The target is a tetratricopeptide repeat protein from Massilia.

Target sequence: MALILDRQLDEAIFLECDAGATESDAGNFELAEKHYLKSWDMFPEPKFGWNSSQVRLYAISDFYLGWKKLEKALEWAMLVFKTELLEGDGTPQLKVGIIQFEMGNLDAAYAGFRDAFTISGKRTFQGFDKKYLNFYLAKAKEVK

Starting nanobody, numbered sequentially along the chain: EVQLVESGGGLVQAGGSLRLSCVASGIDLRHHEMAWYRQPPGNERDWVATIRRRRTKYADSVKGRFTVSRDNAKNTLYLQMNSLEPEDTATYYCWDYNNRIWGQGTLVTVSS

This is the structural model for those sequences.
């Protein structure tokens, strides 16, 4: 159902995002941010409807999380909810939960983890630091 | 239309090796974020490995035994599986995060 982005434009967007990643790896976070934001600006309308929209939003959110700009990381993670979401995929909720956890907002983190777990189980947490699933399971046990 | 087709599955003895392929048609995988998942009999799909331009990541259960790679000229994603154990028995799927599509799967059976 997602629209397929023009191949040349999709490559140009990828290269811009990759330039951002390169600058971020070098510690040039403000220059990296410029590249990441340009990569999103390059999307035509409807910005949230393309096959690459979701991965670009996650990449930008992850960039801000790595830079410890947690409020911005959350802002971009929340934009994922404007894309076409797969039924049974709790990843959007998990990502929000993770950022809330790192912000110290533990009640909001628990809610995000619970939603992710309800949608796609403990397998949603695969590939992330084990502390997030452990936190969810411990707190879920308390509220039972 | 856009398709991912896995191949290379089969029956193998424990300790053996297999290489799985995922060939794309209708899309170019060159810069896509890709993953391998597996679905053991009677279970949900489990994440196995992810490949991005800059890094690969692996589930703890396969780390050091499995390697994900790609060949852009052939528009193909690979999973090299070494030191296979019966617990690796599953249908293996490739996943394209950019287009959010699955392949049809290829069955790997590891006998003791």
């Amino acid at each position: 159902m997602a629209l397929i982005l023009d191949r040349q434009l999709d490559e140009a967007i990828f290269l811009e995002c990759d330039a951002g990643a390169t600058e971020s790896d070098a510690g040039n976070f403000e220059l990296a941010e410029k590249h990441y934001l340009k990569s999103w600006d390059m999307f035509p309308e409807p910005k949230f409807g393309w096959n690459s929209s979701q991965v670009r939003l996650y990449a930008i959110s992850d960039f801000y999380l790595g830079w410890k700009k947690l409020e911005k990381a959350l802002e971009w993670a929340m934009l994922v909810f404007k894309t076409e979401l797969l039924e049974g995929d709790g990843t959007p909720q998990l990502k929000v939960g993770i950022i809330q956890f790192e912000m110290g907002n533990l009640d909001a983190a628990y809610a995000g983890f619970r939603d992710a777990f309800t949608i796609s189980g403990k397998r949603t947490f695969q590939g992330f630091d084990k502390k997030y699933l452990n936190f969810y399971l411990a707190k879920a046990k308390e509220v039972k | 239309e856009v398709q991912l087709v896995e191949s290379g599955g089969g029956l193998v003895q424990a300790g053996g090796s297999l290489r799985l392929s995922c060939v794309a048609s209708g899309i170019d995988l060159r810069h896509h974020e890709m993953a391998w998942y597996r679905q053991p009999p009677g279970n949900e799909r489990d994440w196995v490995a992810t490949i991005r331009r800059r890094r690969t990541k692996y589930a703890d259960s396969v780390k050091g035994r499995f390697t994900v790679s790609r060949d852009n000229a052939k528009n193909t994603l690979y999973l090299q599986m070494n030191s296979l154990e019966p617990e690796d028995t599953a249908t293996y799927y490739c996943w394209d995060y950019n287009n959010r599509i699955w392949g049809q799967g290829t069955l790997v059976t590891v006998s003791s």

All structures and effects on binding described here were computed, not measured in an experiment.

Trial 1 combined D28E and R54S and was predicted to leave binding about the same. In the binder's CDR1, Glu28 formed a salt bridge with target Arg7, which Asp28 had only grazed. In CDR2, Ser54 gave up the arginine's salt bridge to target Asp18 and hydrogen bond to Thr22, and binder Glu33 lost its bridge to target Arg56. Gains and losses may have cancelled. The starting design remained the current lead.

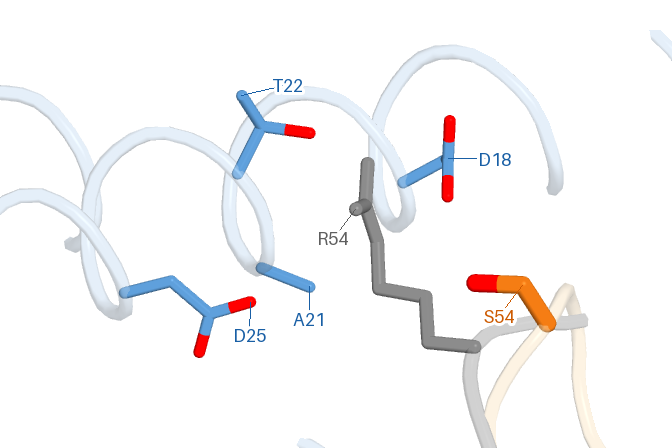
R54S near target Asp18, Ala21, Thr22 and Asp25, with the old side chain gray, the new one orange and target residues blue. Only one of the repeated predictions is pictured each time, with dashes for its possible hydrogen bonds; a bond that most other predictions lack is treated as absent in the text.

Trial 2, with Y97R and N99L in CDR3, was predicted to diminish binding sharply. Binder Tyr97 had lightly touched target Val55, and binder Asn99 had hydrogen-bonded to target Asn51, a bond that a leucine side chain cannot make. The variant could not be placed reliably on the target, so its contacts were unknown, and it was discarded.

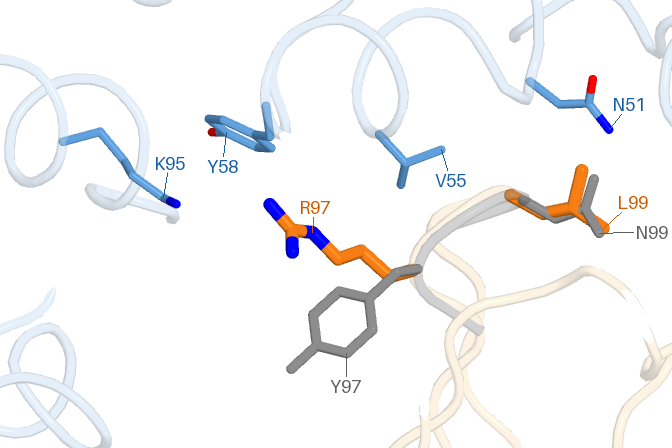
Y97R and N99L overlaid on the earlier design's pose, near target Asn51 and Val55.

Trial 3 introduced H31V, H32Y and R100F, and predicted binding fell steeply. In the binder's CDR1, His31 had rested against target Glu11 and Phe14, with His32 close to target Asp10. In CDR3, Arg100 had donated a hydrogen bond to the backbone of target Glu84, which a phenyl ring cannot do. No dependable pose emerged, leaving the blame unassigned.

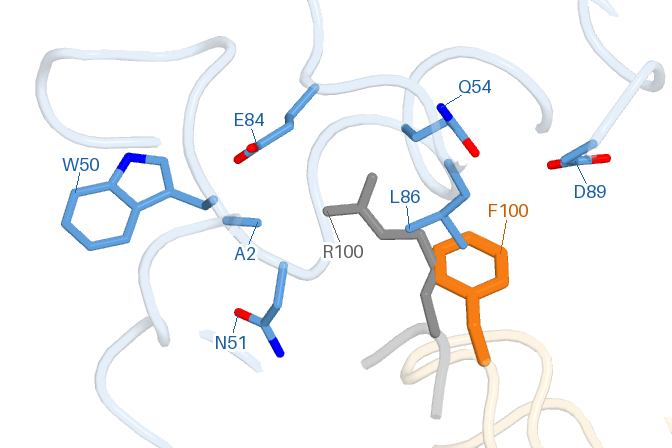
R100F near target Asn51, Gln54, Glu84 and Leu86.

In trial 4, the CDR1 mutations D28R, H31F and E33T were predicted to boost binding. Binder Arg28 formed a salt bridge with target Glu11, despite lying near the like-charged Arg7. Binder Phe31 kept the histidine's contacts and also reached target Leu15, plausibly because a nonpolar ring suits this partly hydrophobic helix face. Binder Thr33 lost the bridge to target Arg56, and the pose shifted, costing binder Trp47 a backbone hydrogen bond to target Gln126. All three mutations were carried forward in the new current lead.

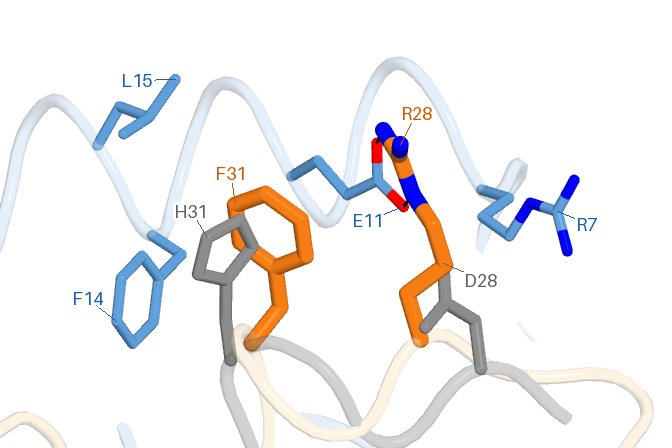
D28R and H31F beside target Arg7, Glu11, Phe14 and Leu15.

R30L, in trial 5, made no appreciable difference to predicted binding and was not kept. Binder Arg30 had only skimmed target Phe14 and Leu15, and the leucine merely brushed Phe14. This CDR1 position seemed too peripheral for a hydrophobic side chain to pay off.

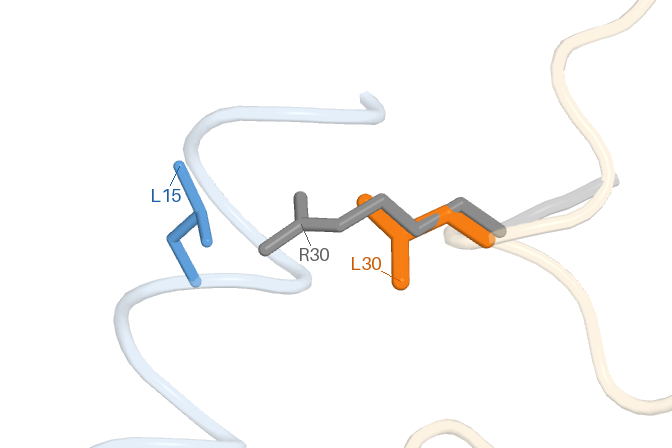
R30L near target Leu15.

Trial 6 paired K57R with A59G in CDR2, and binding was predicted to hold steady. Binder Lys57 had lain against target Gly127 and hydrogen-bonded to its backbone, whereas the arginine made only glancing contact with that loop. Binder residue 59 stayed marginal, and binder Asp46 lost its salt bridge to target Arg123. These contacts appeared dispensable, but the current lead stood.

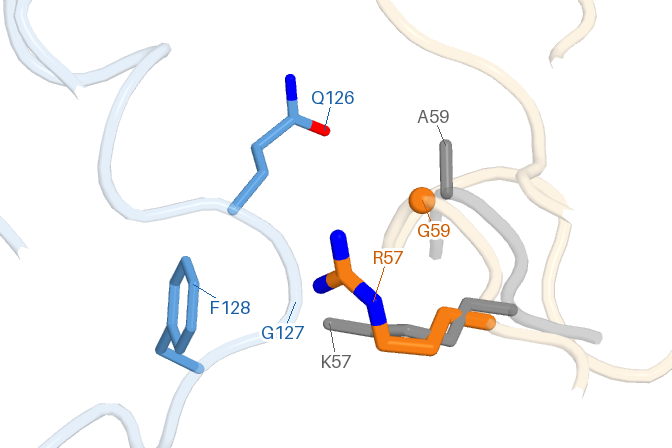
K57R and A59G beside target Gln126, Gly127 and Phe128.

H32L, K57R and N99D, together in trial 7, were predicted to leave binding essentially unchanged. Binder Leu32 lost a faint contact with target Asp10, and binder Arg57 again lacked the bond to target Gly127. Binder Asp99, shaped much like asparagine, preserved the hydrogen bond to target Asn51 and added a salt bridge to Arg7. A short polar residue thus seemed acceptable there, though none of the three was adopted.

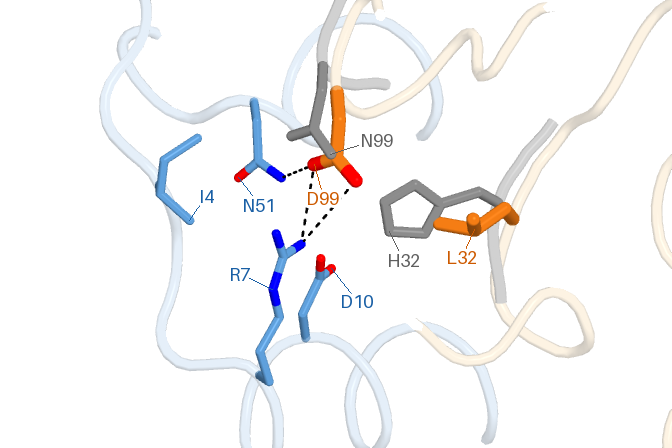
N99D and H32L near target Ile4, Arg7, Asp10 and Asn51.

Trial 8 tested G26S, which neither boosted nor diminished predicted binding. Glycine and serine alike sat at the fringe of target Arg7, so the added hydroxyl in CDR1 apparently found no partner. Gly26 stayed.

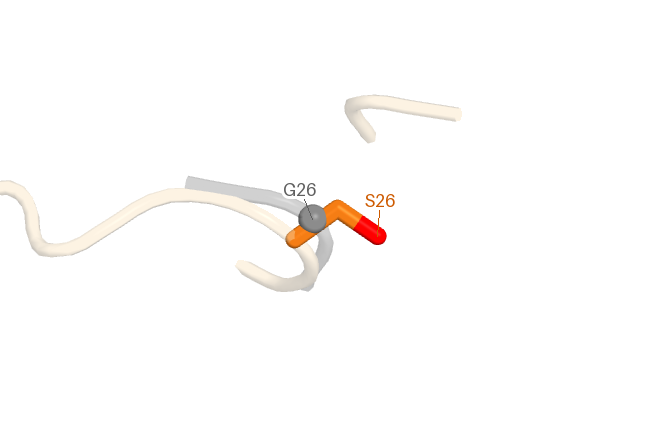
G26S, with no target residue close enough to be drawn.

Trial 9 made the single CDR2 mutation R53G, which was predicted to boost binding. Binder Arg53 had leaned on target Phe14 and formed a salt bridge with Asp18, while glycine scarcely reached Phe14. Binder Asp46 also lost its bridge to target Arg123. The contacts did not explain the gain, although less bulk or a more flexible backbone may have let the loop settle better. This variant became the current lead.

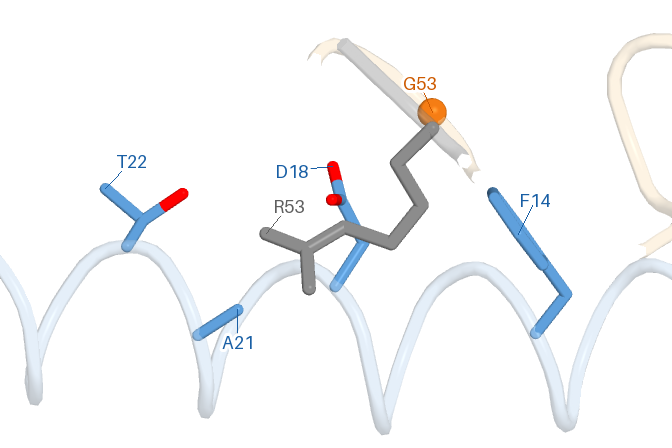
R53G near target Phe14, Asp18, Ala21 and Thr22.

The reversion R28D in trial 10 was predicted to diminish binding. The binder lost its salt bridge to target Glu11, and its Phe31 slipped off target Leu15. This isolated the value of Arg28, which was retained: reaching Glu11 apparently outweighed any repulsion from target Arg7.

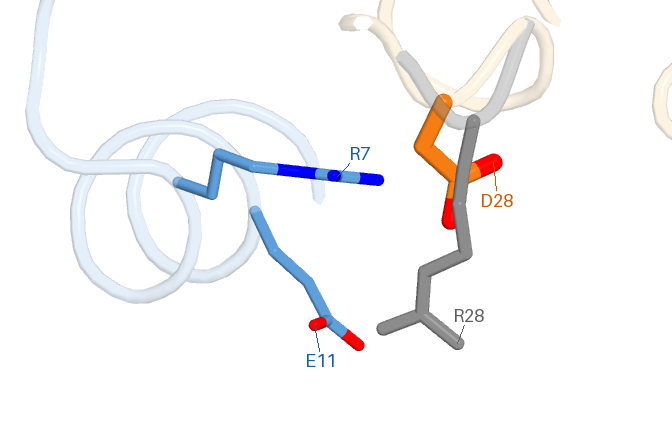
R28D beside target Arg7 and Glu11.

With G53P and Y58R in CDR2, trial 11 was predicted to diminish binding greatly. Binder Pro53 gained packing against target Phe14, but binder Arg58 lost the tyrosine's slight contact with target Gly127. Farther away, binder Asn98 lost its hydrogen bond to target Ser52 and its contact with Val55. A rigid proline may have altered how the binder sat, though the two mutations could not be separated.

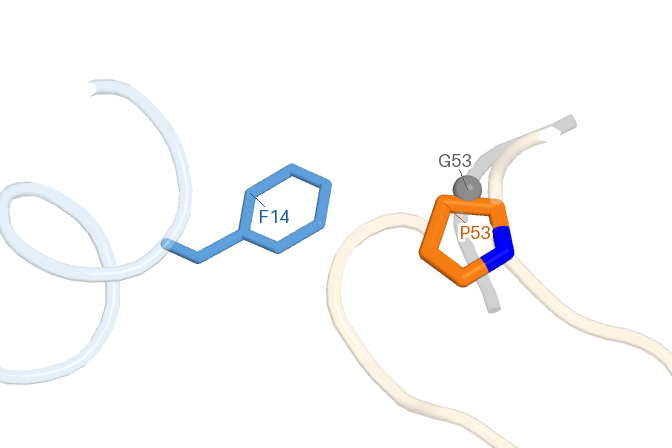
G53P beside target Phe14.

Trial 12 changed only CDR3, with N99K, and predicted binding dropped markedly. Binder Lys99 lost the hydrogen bond to target Asn51 and just grazed Ile4, while the neighboring Asn98 lost its bond to target Ser52. Since aspartate had been tolerated, lysine was probably too long, or unsuitably charged for a site within reach of target Arg7.

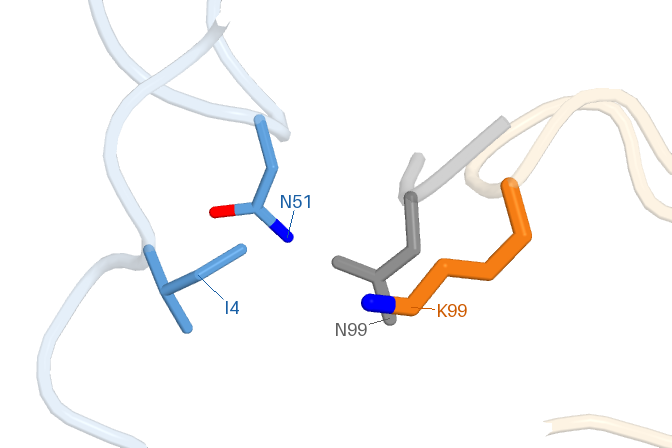
N99K near target Ile4 and Asn51.

R54K, R55N and N99Q, in trial 13, were predicted to diminish binding severely. In the current lead, binder Arg54 bridged to target Asp18 and Asp25 and hydrogen-bonded to Thr22, while binder Arg55 engaged target Asp25 and the Ala21 backbone. Neither replacement held any steady contact. Binder Gln99, one carbon longer than asparagine, failed to bond to target Asn51, and binder Asn98 lost its contacts too. Either loop could have accounted for the decline.

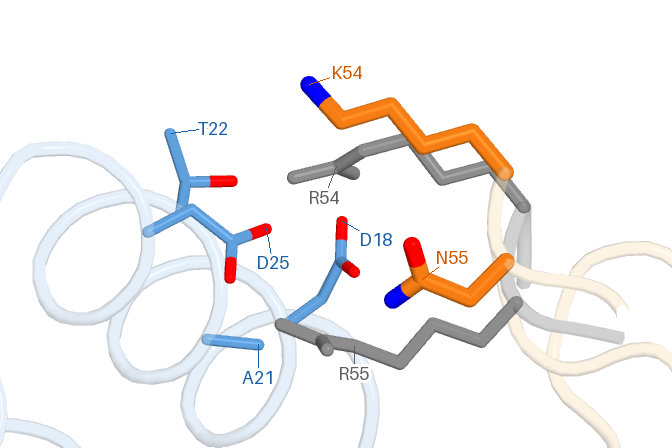
R54K and R55N near target Asp18, Ala21, Thr22 and Asp25.

Trial 14 combined R28P and R100N, for a large predicted loss of binding. Binder Pro28 rested on target Arg7 but could not bridge to Glu11. Binder Asn100 still lay against target Leu86, yet seemed too short for the arginine's hydrogen bonds to target Gln54 and the Glu84 backbone. New contacts from binder Tyr97 to target Gln54 and Val55 did not compensate.

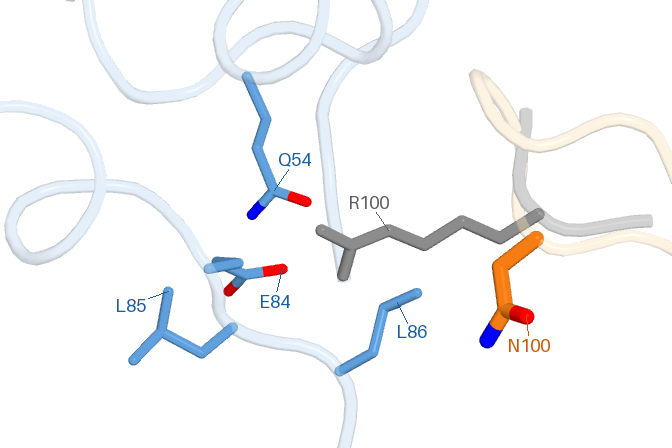
R100N beside target Gln54, Glu84, Leu85 and Leu86.

Trial 15, carrying T56P and Y97D, was predicted to diminish binding. Binder residue 56 had no stable target contact before or after, and binder residue 97 remained at the edge of target Val55. The only contact lost was the hydrogen bond from binder Arg54 to target Thr22, so the cause may have been a change in loop shape.

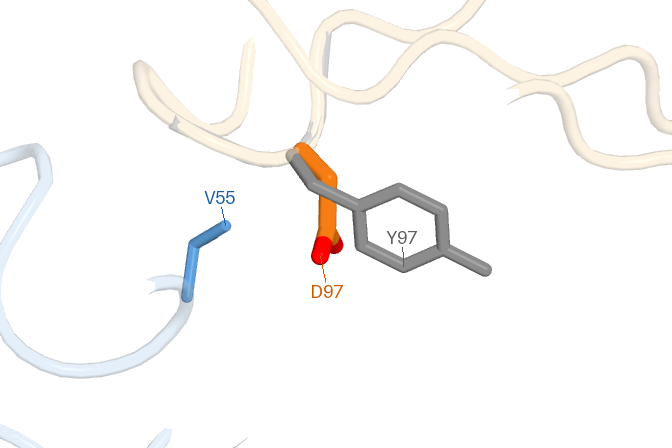
Y97D near target Val55.

In trial 16, the CDR2 mutations R52N, G53T and Y58N diminished predicted binding. Binder Asn52 lost the arginine's packing against target Ala59, binder Thr53 only brushed target Phe14 and Asp18, and binder Asn58 fell away from target Gly127. Binder Arg100 gained a salt bridge to target Glu84, but binder Asn98 again lost its bond to target Ser52. No single mutation could be held responsible, and the current lead stayed.

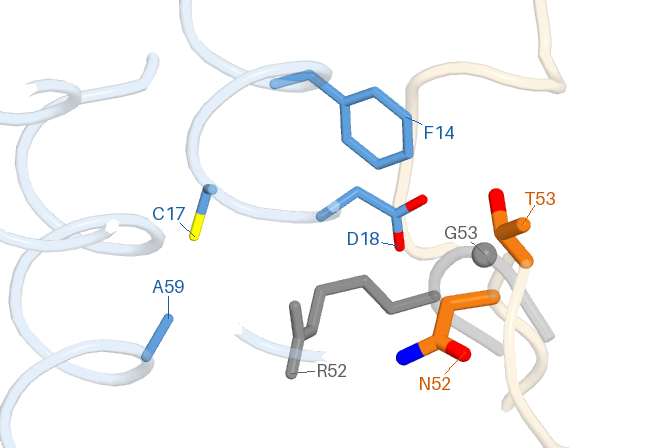
R52N and G53T near target Phe14, Cys17, Asp18 and Ala59.

Trial 17 brought R52T and T56I into CDR2 and was predicted to boost binding. Binder Thr52 traded packing against target Ala59 for a light touch on Phe14, and binder Ile56, like the threonine before it, made no lasting target contact. In the framework, Asp46 regained its salt bridge to target Arg123. The local contacts explained little, so the benefit may have been indirect. Both mutations entered the current lead.

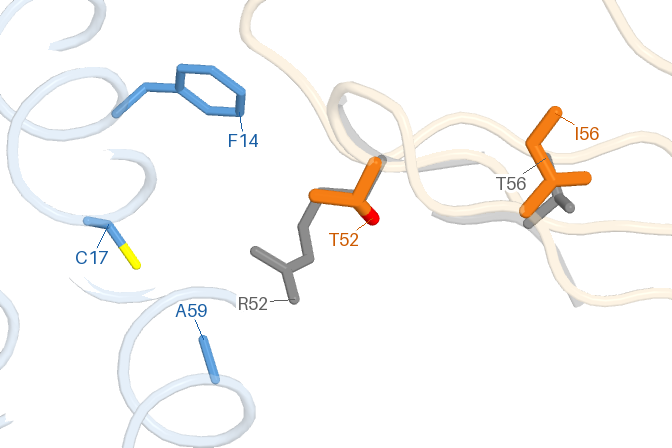
R52T and T56I, with target Phe14, Cys17 and Ala59.

R100L, in trial 18, was predicted to diminish binding and was not kept. Binder Leu100 lost the hydrogen bonds to target Gln54 and the Glu84 backbone, and hardly reached Leu86, although binder Trp95 gained contact with that residue. The site appeared to need both the length of arginine and its hydrogen-bonding tip.

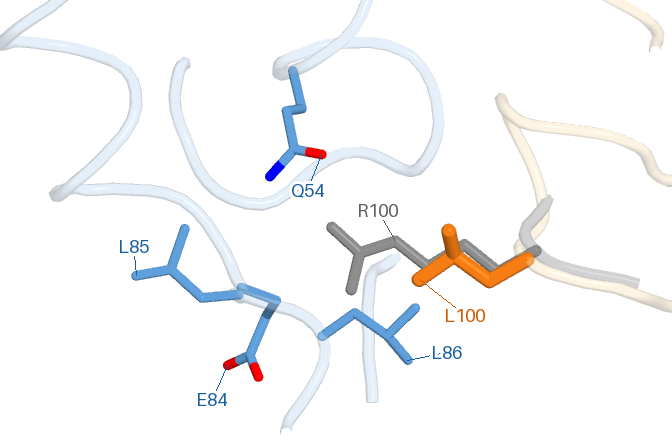
R100L beside target Gln54, Glu84, Leu85 and Leu86.

The best design overall came from trial 17 and carried D28R, H31F, E33T, R52T, R53G and T56I. It was predicted to bind far better than the starting nanobody, with a confidently modelled interface.

Final sequence: EVQLVESGGGLVQAGGSLRLSCVASGIRLRFHTMAWYRQPPGNERDWVATITGRRIKYADSVKGRFTVSRDNAKNTLYLQMNSLEPEDTATYYCWDYNNRIWGQGTLVTVSS

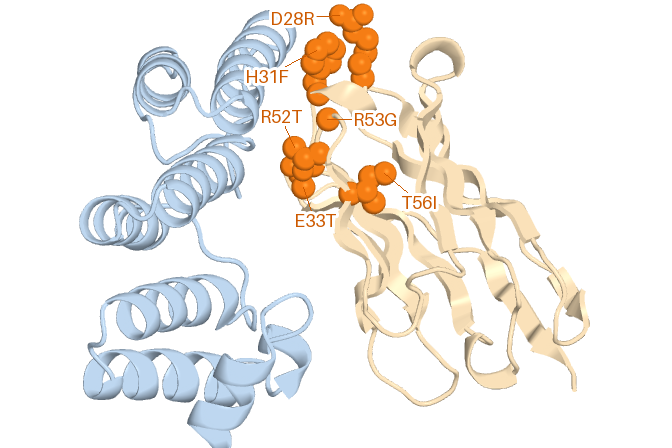
The final complex, with the target pale blue, the binder pale orange and side chains that differ from the start as orange spheres.

For this target, the predictions favored a CDR1 with arginine at position 28 to reach target Glu11. Beside it, Phe31 covered target Glu11, Phe14 and Leu15, though it was never tested alone, and His32 hydrogen-bonded to target Asp10. In CDR3, they favored Asn98 against target Ser52 and Val55, a short polar side chain at 99 for target Asn51, and arginine at 100 for target Gln54, Glu84 and Leu86.

In CDR2, the preference was for glycine at 53 and the Thr52 and Ile56 pair, with Arg55 bridging to target Asp25 and the more replaceable Lys57 bonding to target Gly127. The framework completed the modelled interface: Glu44 and Asp46 paired with target Arg123, Asp60 paired with target Lys130, and Trp47 lay against target Gln126 and Gly127.

The clearest things to avoid in the binder were lysine at 99, leucine at 100, aspartate at 28 and arginine at 53. Prolines in CDR1 or CDR2 and replacements of Tyr58 or Tyr97 also accompanied weaker predicted binding, but only in combination with other mutations.